Substitutions in a minibinder against an isochorismatase-like domain-containing protein

One lysine of the target, an isochorismatase-like domain-containing protein, has a striking mix of neighbours: an aromatic ring, a glutamate and an arginine, all from an 80-residue helical minibinder. The structures and binding effects described here are predicted, not measured.

Target sequence: MQRFTRRFLAACAFSGIVASSGALAENHPTIRAMSGATPTSQLPVGKTALLVIDFQNEYFTGKMPIPDGAAALANTRKLIAFADEHKMPVFHVQHIAPAGSAVFAKDGESVKFHPDMQPRAQDVVLQKTTVSVFGSTDLDKRLKRAGIENLIISGLMTHACVAGAARDAAPLGYNVLVASDASATRAITRVNGDAIDKDALHKAALAEVEDTFGDVMTTEQIINLPIR

Starting binder sequence: ESDVEFVAREIRETIRKLQEGPDLGRDYKAVKSLQFRVAQLERAIAADPNATDDDRASLEEFERLADRYAEQYERMLAAQ

The predicted pose of the binder on its target:
């Protein structure tokens, strides 16, 4: 671990980021763009999956209500219809915590899927105990076995389980597309008292994804991608 | 299939893609994936009581290859 971590960090240090040029032009390109990556322009037939993260009651009627959760849910339903149209597998992710936990307790009601986002018989359900779905499920094996190379990611919360999935999927070799308007988050008051509102946190999380891990597109942009 | 076998196969597939010739955009992702998967293999071997000396030798070879491809990519990027 530490040997690879040191070599990985050294390789990243030589990436050639040129910060001074961006300051003059009021332009700060993503690391991905500076590294030669181009935005997704099409989705290959039979190689794309939809990941639907944590549309659970905790984020609606539980302890962590997400103001834009209903809008994200509605856009995710459009992505599911798009996936059905093109025979893309749909994976529903459910966060589970031990009985009695403050949030997502497996013995409570808040852990359950939202009434309007129930997995269908053909959908795959994955239960996770970590922020990233890749940290506590066999999703990577399932995706590779199915020949999946592209992941469309939607869900809750943008900065946590959505960003975590994107962060892990990228080094696992997936082309990541986060659906910006099919994801949402909440405001957070830091322990020191500082607050960040939901829109600022959402925007920052999406920028982090786009900088290093994958593309960020609206639901409409994703649905209009050519399927080839 | 064991975790060791799975991760080793993914490493070989990633190396195969890198061997198809230089492509700056693809190689960015492939080098990052190779580095990540090699770290993953090390952990899988450490956790697997049935891991063999052949698995450990493969890990060492993959570590050297990962370093080589990372250096090659960095040289390509600098020449851009």
């Amino acid at each position: 671990m530490q040997r690879f971590t040191r070599r990985f960090l050294a390789a990243c240090a030589f990436s050639g980021i040129v910060a001074s040029s961006g300051a003059l032009a009021e332009n700060h390109p993503t690391i991905r763009a500076m590294s030669g990556a181009t935005p997704t322009s099409q989705l290959p037939v039979g190689k794309t999956a939809l990941l639907v993260i944590d549309f659970q009651n905790e984020y609606f009627t539980g302890k962590m209500p997400i103001p834009d959760g209903a809008a994200a849910l509605a856009n995710t339903r459009k992505l599911i219809a798009f996936a059905d149209e093109h025979k893309m597998p749909v994976f529903h992710v459910q966060h589970i915590a031990p009985a009695g936990s403050a949030v997502f307790a497996k013995d409570g009601e808040s852990v359950k899927f939202h009434p309007d986002m129930q997995p269908r018989a053909q959908d795959v359900v994955l239960q996770k105990t970590t922020v990233s779905v890749f940290g506590s499920t066999d999703l990577d094996k399932r995706l590779k076995r199915a020949g999946i190379e592209n992941l469309i990611i939607s869900g809750l919360m943008t900065h946590a389980c959505v960003a975590g999935a994107a962060r892990d999927a990228a080094p696992l070799g997936y082309n990541v597309l986060v659906a910006s308007d099919a994801s949402a988050t909440r405001a957070i008051t830091r322990v020191n008292g500082d607050a960040i509102d939901k829109d600022a946190l959402h925007k920052a999380a999406l920028a982090e994804v786009e900088d290093t891990f994958g593309d960020v597109m609206t639901t409409e942009q994703i649905i209009n991608l050519p399927i080839r | 299939e064991s975790d060791v076998e799975f991760v080793a196969r993914e490493i070989r597939e990633t190396i195969r893609k890198l061997q198809e010739g230089p492509d700056l955009g693809r190689d960015y992702k492939a080098v990052k994936s190779l580095q990540f998967r090699v770290a993953q293999l090390e952990r899988a071997i450490a956790a697997d009581p049935n891991a063999t000396d052949d698995d450990r030798a493969s890990l060492e070879e993959f570590e050297r290859l990962a370093d080589r491809y990372a250096e090659q990519y960095e040289r390509m990027l600098a020449a851009q």

On the binder's first helix, Asp3 and Glu10 form salt bridges with target Lys141 and Lys144, respectively, and Phe6 rests against both lysines and target Asp140. On the second, Lys29, Ser33, Phe36 and Arg37 meet the target's Pro171 to Gly173 segment. Binder Tyr28 and, from the third helix, Tyr73 contact target Ser35.

Candidate 1. Binder Glu10 to Tyr gives a variant predicted to bind far less well than the starting design. The glutamate lies along target Lys144 and pairs with its charge, whereas the variant has no reliable placement on the target. A neutral ring cannot replace the salt bridge, which probably contributes to the loss.

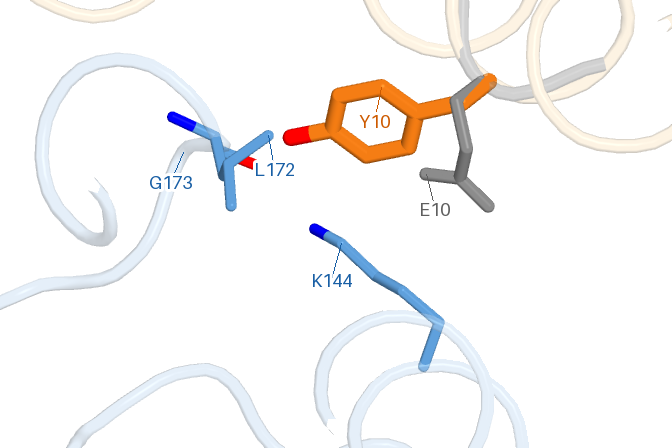
Glu10 to Tyr is laid onto the earlier pose, with the old side chain gray, the new one orange, and target Lys144, Leu172 and Gly173 blue. In every panel, a dashed line is a polar contact in that particular model; the text follows the consensus of the predictions, so the two can differ.

Candidate 2. With binder Phe6 to Tyr, the modelled complex seems much more loosely bound. Phenylalanine fits against target Asp140, Lys141 and Lys144, but no dependable binding arrangement emerges with tyrosine. The added hydroxyl may lack room or a hydrogen-bonding partner there.

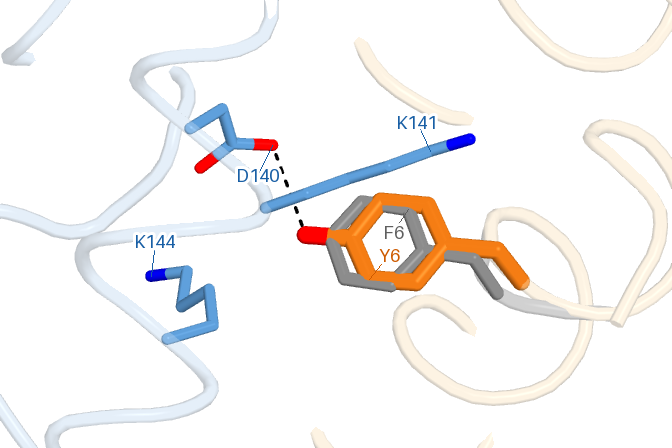
Phe6 to Tyr is shown with target Asp140, Lys141 and Lys144.

Candidate 3. Owing to binder Lys32 to Pro, the complex is predicted to weaken. The lysine only grazes target Pro171, and proline makes no lasting contact. The binder shifts, however, and its Tyr28 leaves target Ser35. Proline lacks a backbone amide hydrogen and plausibly distorts the second helix.

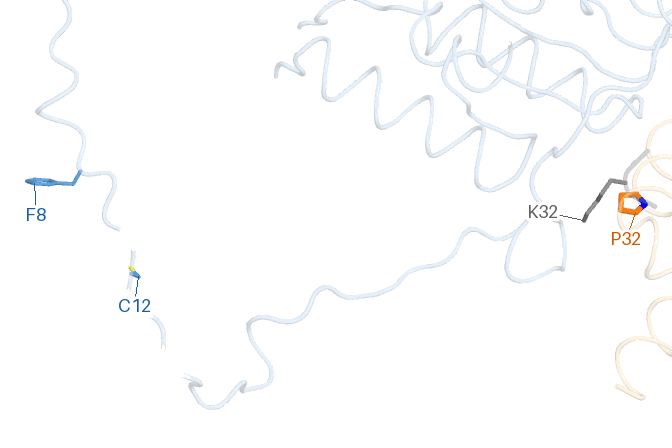
Lys32 to Pro is shown with target Phe8 and Cys12.

Candidate 4. Of the starting design and its Glu10 to Trp variant, the better predicted binder is the starting design by a wide margin. Tryptophan removes the charge that pairs with target Lys144, and the binder's position becomes uncertain. Both aromatic replacements thus suggest that a larger surface cannot make up for the carboxylate.

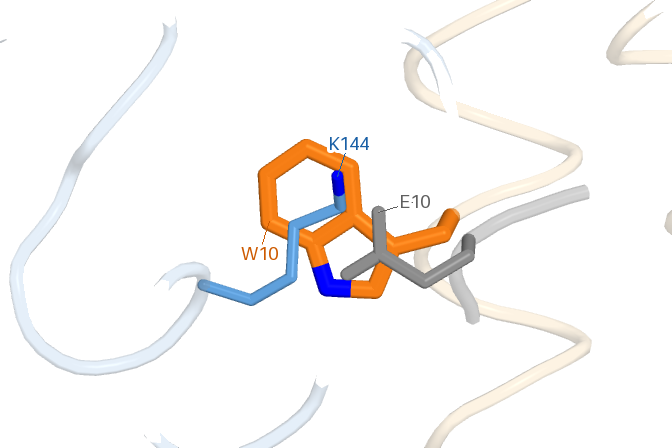
Glu10 to Trp is shown with target Lys144.

Candidate 5. With binder Phe6 to Leu, the computed complex seems far looser. No trustworthy arrangement replaces the ring's packing against target Asp140, Lys141 and Lys144. Leucine is hydrophobic but smaller and branched, so this result and the tyrosine result together suggest a preference for a flat, unsubstituted ring.

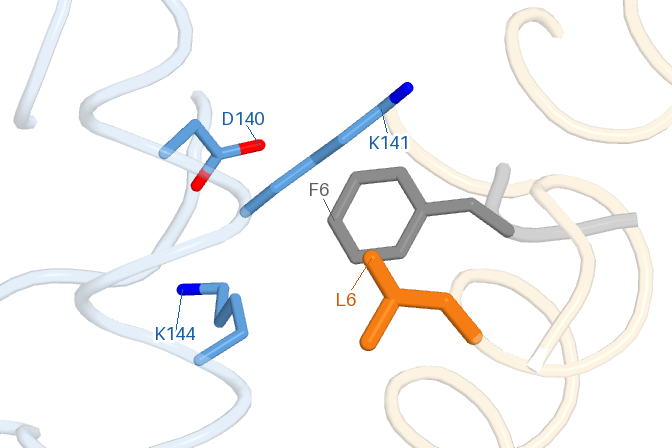
Phe6 to Leu is shown with target Asp140, Lys141 and Lys144.

Candidate 6. Binder Phe36 to His strengthens the predicted complex. On the second helix, phenylalanine lies against target Pro171 and Leu172, while histidine keeps only the proline contact. A smaller, more polar ring may suit this spot, although the contacts alone do not explain the gain. This variant becomes the best design so far.

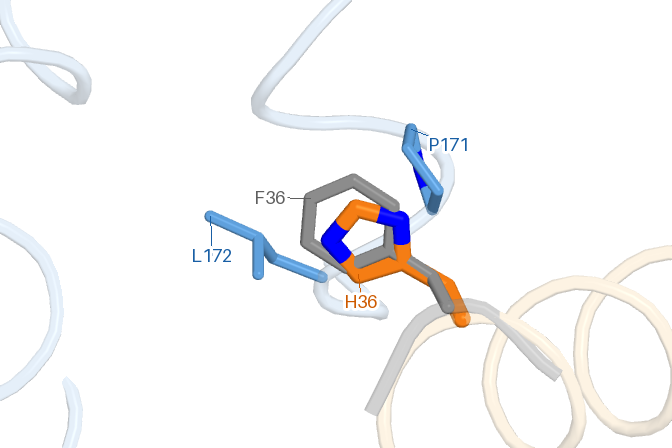
Phe36 to His is shown with target Pro171 and Leu172.

Candidate 7. Between the best design so far and its Ser33 to Trp variant, the prediction strongly favors the former. The serine hydrogen-bonds to the backbone of target Pro171, and with tryptophan the binder cannot be placed reliably. A bulky indole probably does not fit where the second helix approaches the target's main chain so closely.

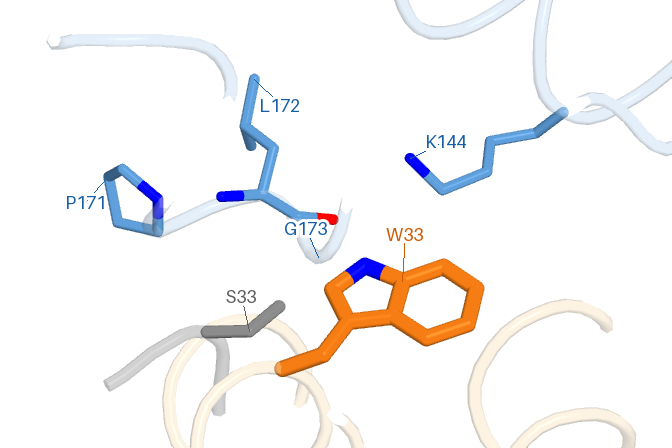
Ser33 to Trp is shown with target Lys144, Pro171, Leu172 and Gly173.

Candidate 8. With binder Lys29 to Thr, the modelled complex seems about as tightly bound as before. In the best design so far, the lysine brushes target Tyr174 and Asn175, while threonine brushes target Arg32, Ala170 and Gly173. One set of marginal contacts appears to replace another, and the substitution is not kept.

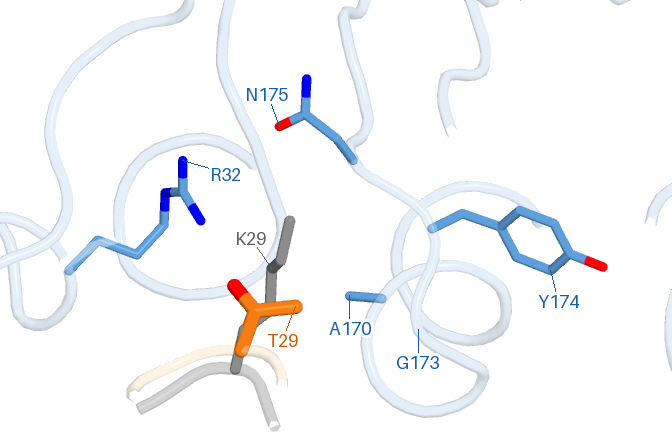
Lys29 to Thr is shown with target Arg32, Ala170, Gly173, Tyr174 and Asn175.

Candidate 9. Owing to binder Glu1 to Leu, the complex is expected to weaken. Both residues, at the binder's amino terminus, make only glancing contact with target Lys141. Losing a negative charge near that lysine may reduce attraction, but no change in contacts accounts for the result.

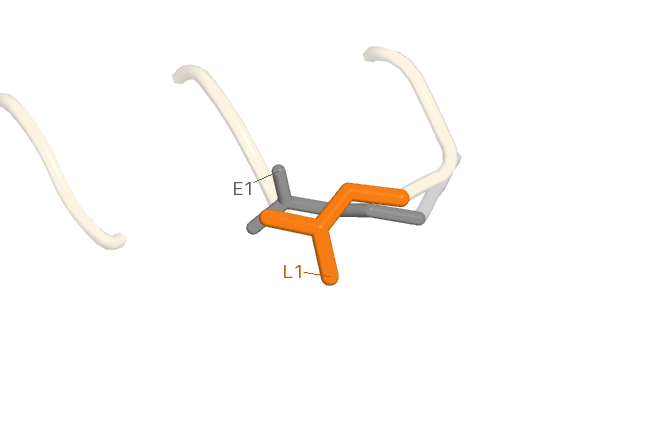
Glu1 to Leu is shown with no target residue near enough to draw.

Candidate 10. Of the best design so far and its Thr14 to Ile variant, neither is clearly the better predicted binder. Neither side chain engages the target consistently from this first-helix position, so the extra hydrophobic surface presumably has no partner. Thr14 stays.

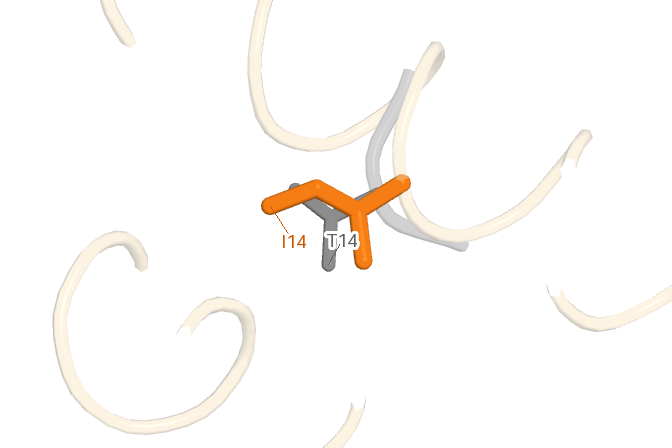
Thr14 to Ile is shown without target residues, as none lies close by.

Candidate 11. With binder Gln72 to Arg, the computed complex seems more tightly bound. This third-helix position has no persistent target contact before or after, so the contacts leave the gain unexplained. An effect on helix stability or longer-range electrostatics is possible. Arg72 joins His36 in the best design so far.

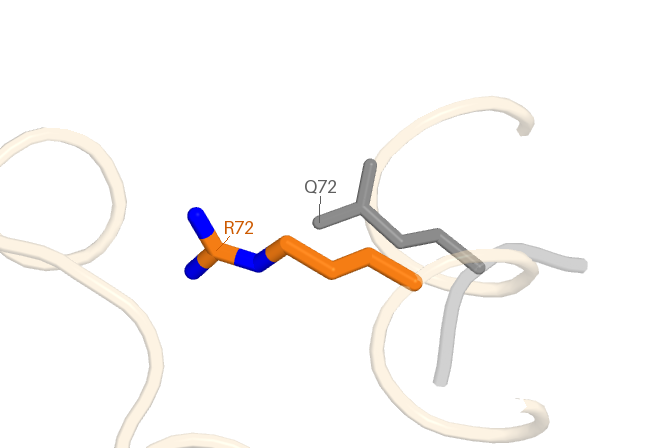
Gln72 to Arg is shown with no target residue within drawing range.

Candidate 12. Binder Gly25 to Leu weakens the predicted complex. Near the start of the second helix, the glycine forms a main-chain hydrogen bond with target Gly36, whereas leucine merely skims target Ser35, Gly36 and Ala37. Binder Leu24 also loses its packing against target Gly36, as does binder Leu77 against target Ser35. The new side chain may hinder close approach, and a new contact between binder His36 and target Leu172 apparently does not compensate.

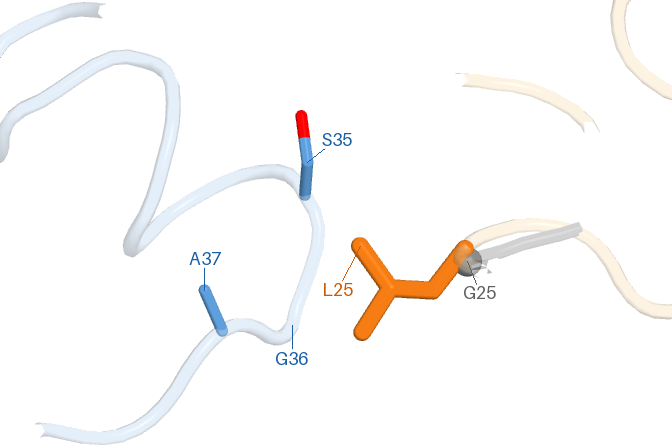
Gly25 to Leu is shown with target Ser35, Gly36 and Ala37, the old binder laid onto the new pose.

Candidate 13. Binder Lys32 to Pro, now made alongside His36 and Arg72, leaves the best design so far as much the better predicted binder. Again the light contact with target Pro171 disappears. Binder Leu24 loses its packing on target Gly36, and binder Gly25 and Tyr73 lose their hydrogen bonds to target Gly36 and Ser35, respectively. Binder Lys29 also comes near the like charge of target Arg32. These scattered changes again suggest a distorted helix.

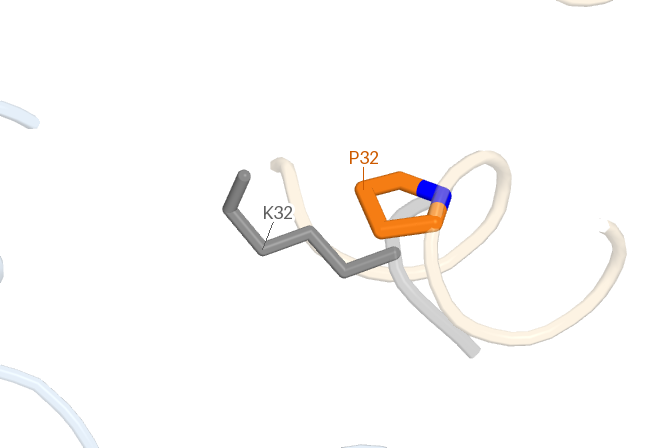
Lys32 to Pro is shown with no target residue close enough to include.

Candidate 14. With binder Arg37 to Gly, the modelled complex seems far more loosely bound. Although near the positive charge of target Lys144, the arginine forms a salt bridge with target Asp140, lies against target Leu172 and hydrogen-bonds to its backbone. The glycine variant has no well-defined binding mode, probably because it gives up these interactions and may also loosen the second helix.

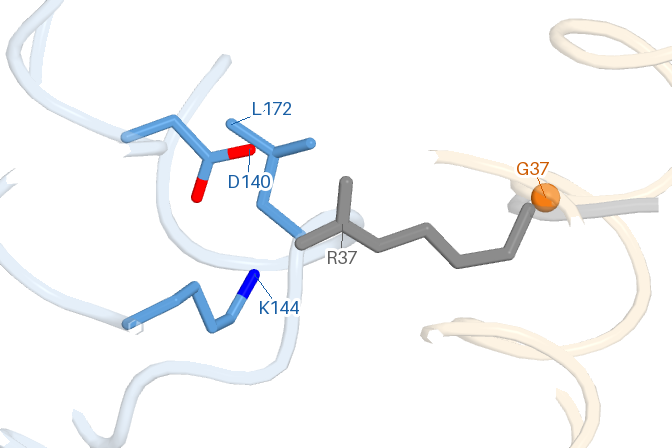
Arg37 to Gly is shown with target Asp140, Lys144 and Leu172.

Candidate 15. Owing to binder Lys29 to Gln, the complex is predicted to strengthen. Lysine only grazes target Gly173, Tyr174 and Asn175, whereas glutamine settles against target Ala170 and hydrogen-bonds to its backbone. The amide seems to have a reach and geometry that the shorter threonine lacks. Removing the charge is unlikely to be the whole reason, since threonine also does so, albeit in an earlier design. Gln29 is kept.

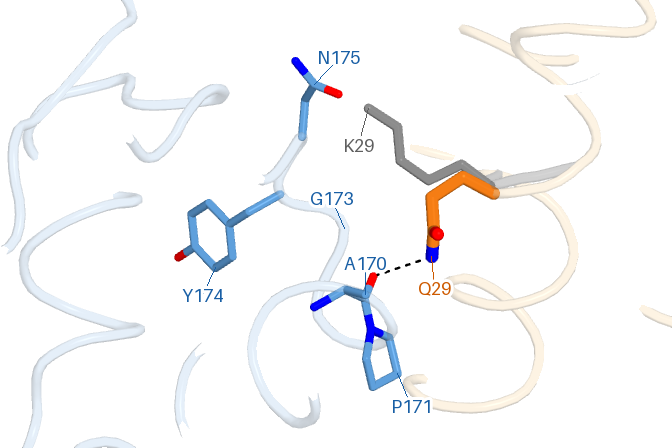
Lys29 to Gln is shown with target Ala170, Pro171, Gly173, Tyr174 and Asn175.

The best design overall combines Lys29 to Gln, Phe36 to His and Gln72 to Arg. It is predicted to bind far better than the starting design, and its interface is modelled with confidence.

Final binder sequence: ESDVEFVAREIRETIRKLQEGPDLGRDYQAVKSLQHRVAQLERAIAADPNATDDDRASLEEFERLADRYAERYERMLAAQ

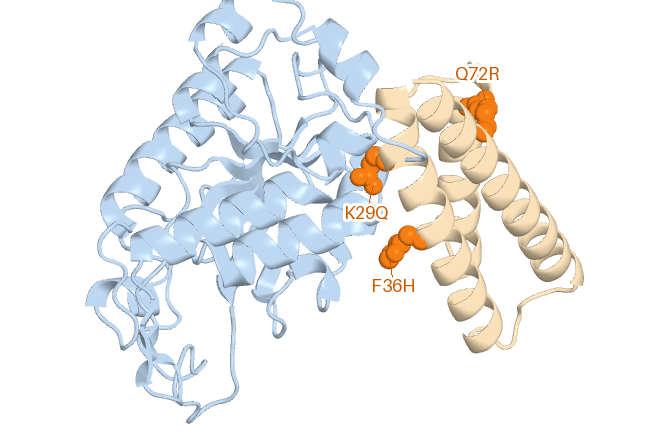
The whole final complex is shown with the target pale blue, the binder pale orange and the side chains that differ from the start as orange spheres.

Against the target helix bearing Asp140, Lys141 and Lys144, the predictions favor a binder with a plain phenyl ring at position 6, a carboxylate at 10 and an arginine at 37. Binder Asp3 and Lys17 add salt bridges to target Lys141 and Glu149, though neither is tested by substitution. Along target Ala170 to Gly173, the predictions favor side chains that hydrogen-bond to the backbone, namely binder Gln29, the small Ser33 and Arg37, with His36 resting on target Pro171. Near target Ser35 and Gly36, they favor glycine over leucine at binder position 25, while binder Leu24, Tyr28, Tyr73 and Leu77 supply the final contacts. Binder Glu1 and Arg72 are also preferred, for less clear reasons.

The predictions argue against aromatic replacements for binder Glu10, tyrosine or leucine at position 6, bulk at 25 or 33, removal of the Arg37 side chain, and proline at 32, where the second helix appears to need its regular shape even though the side chain scarcely meets the target.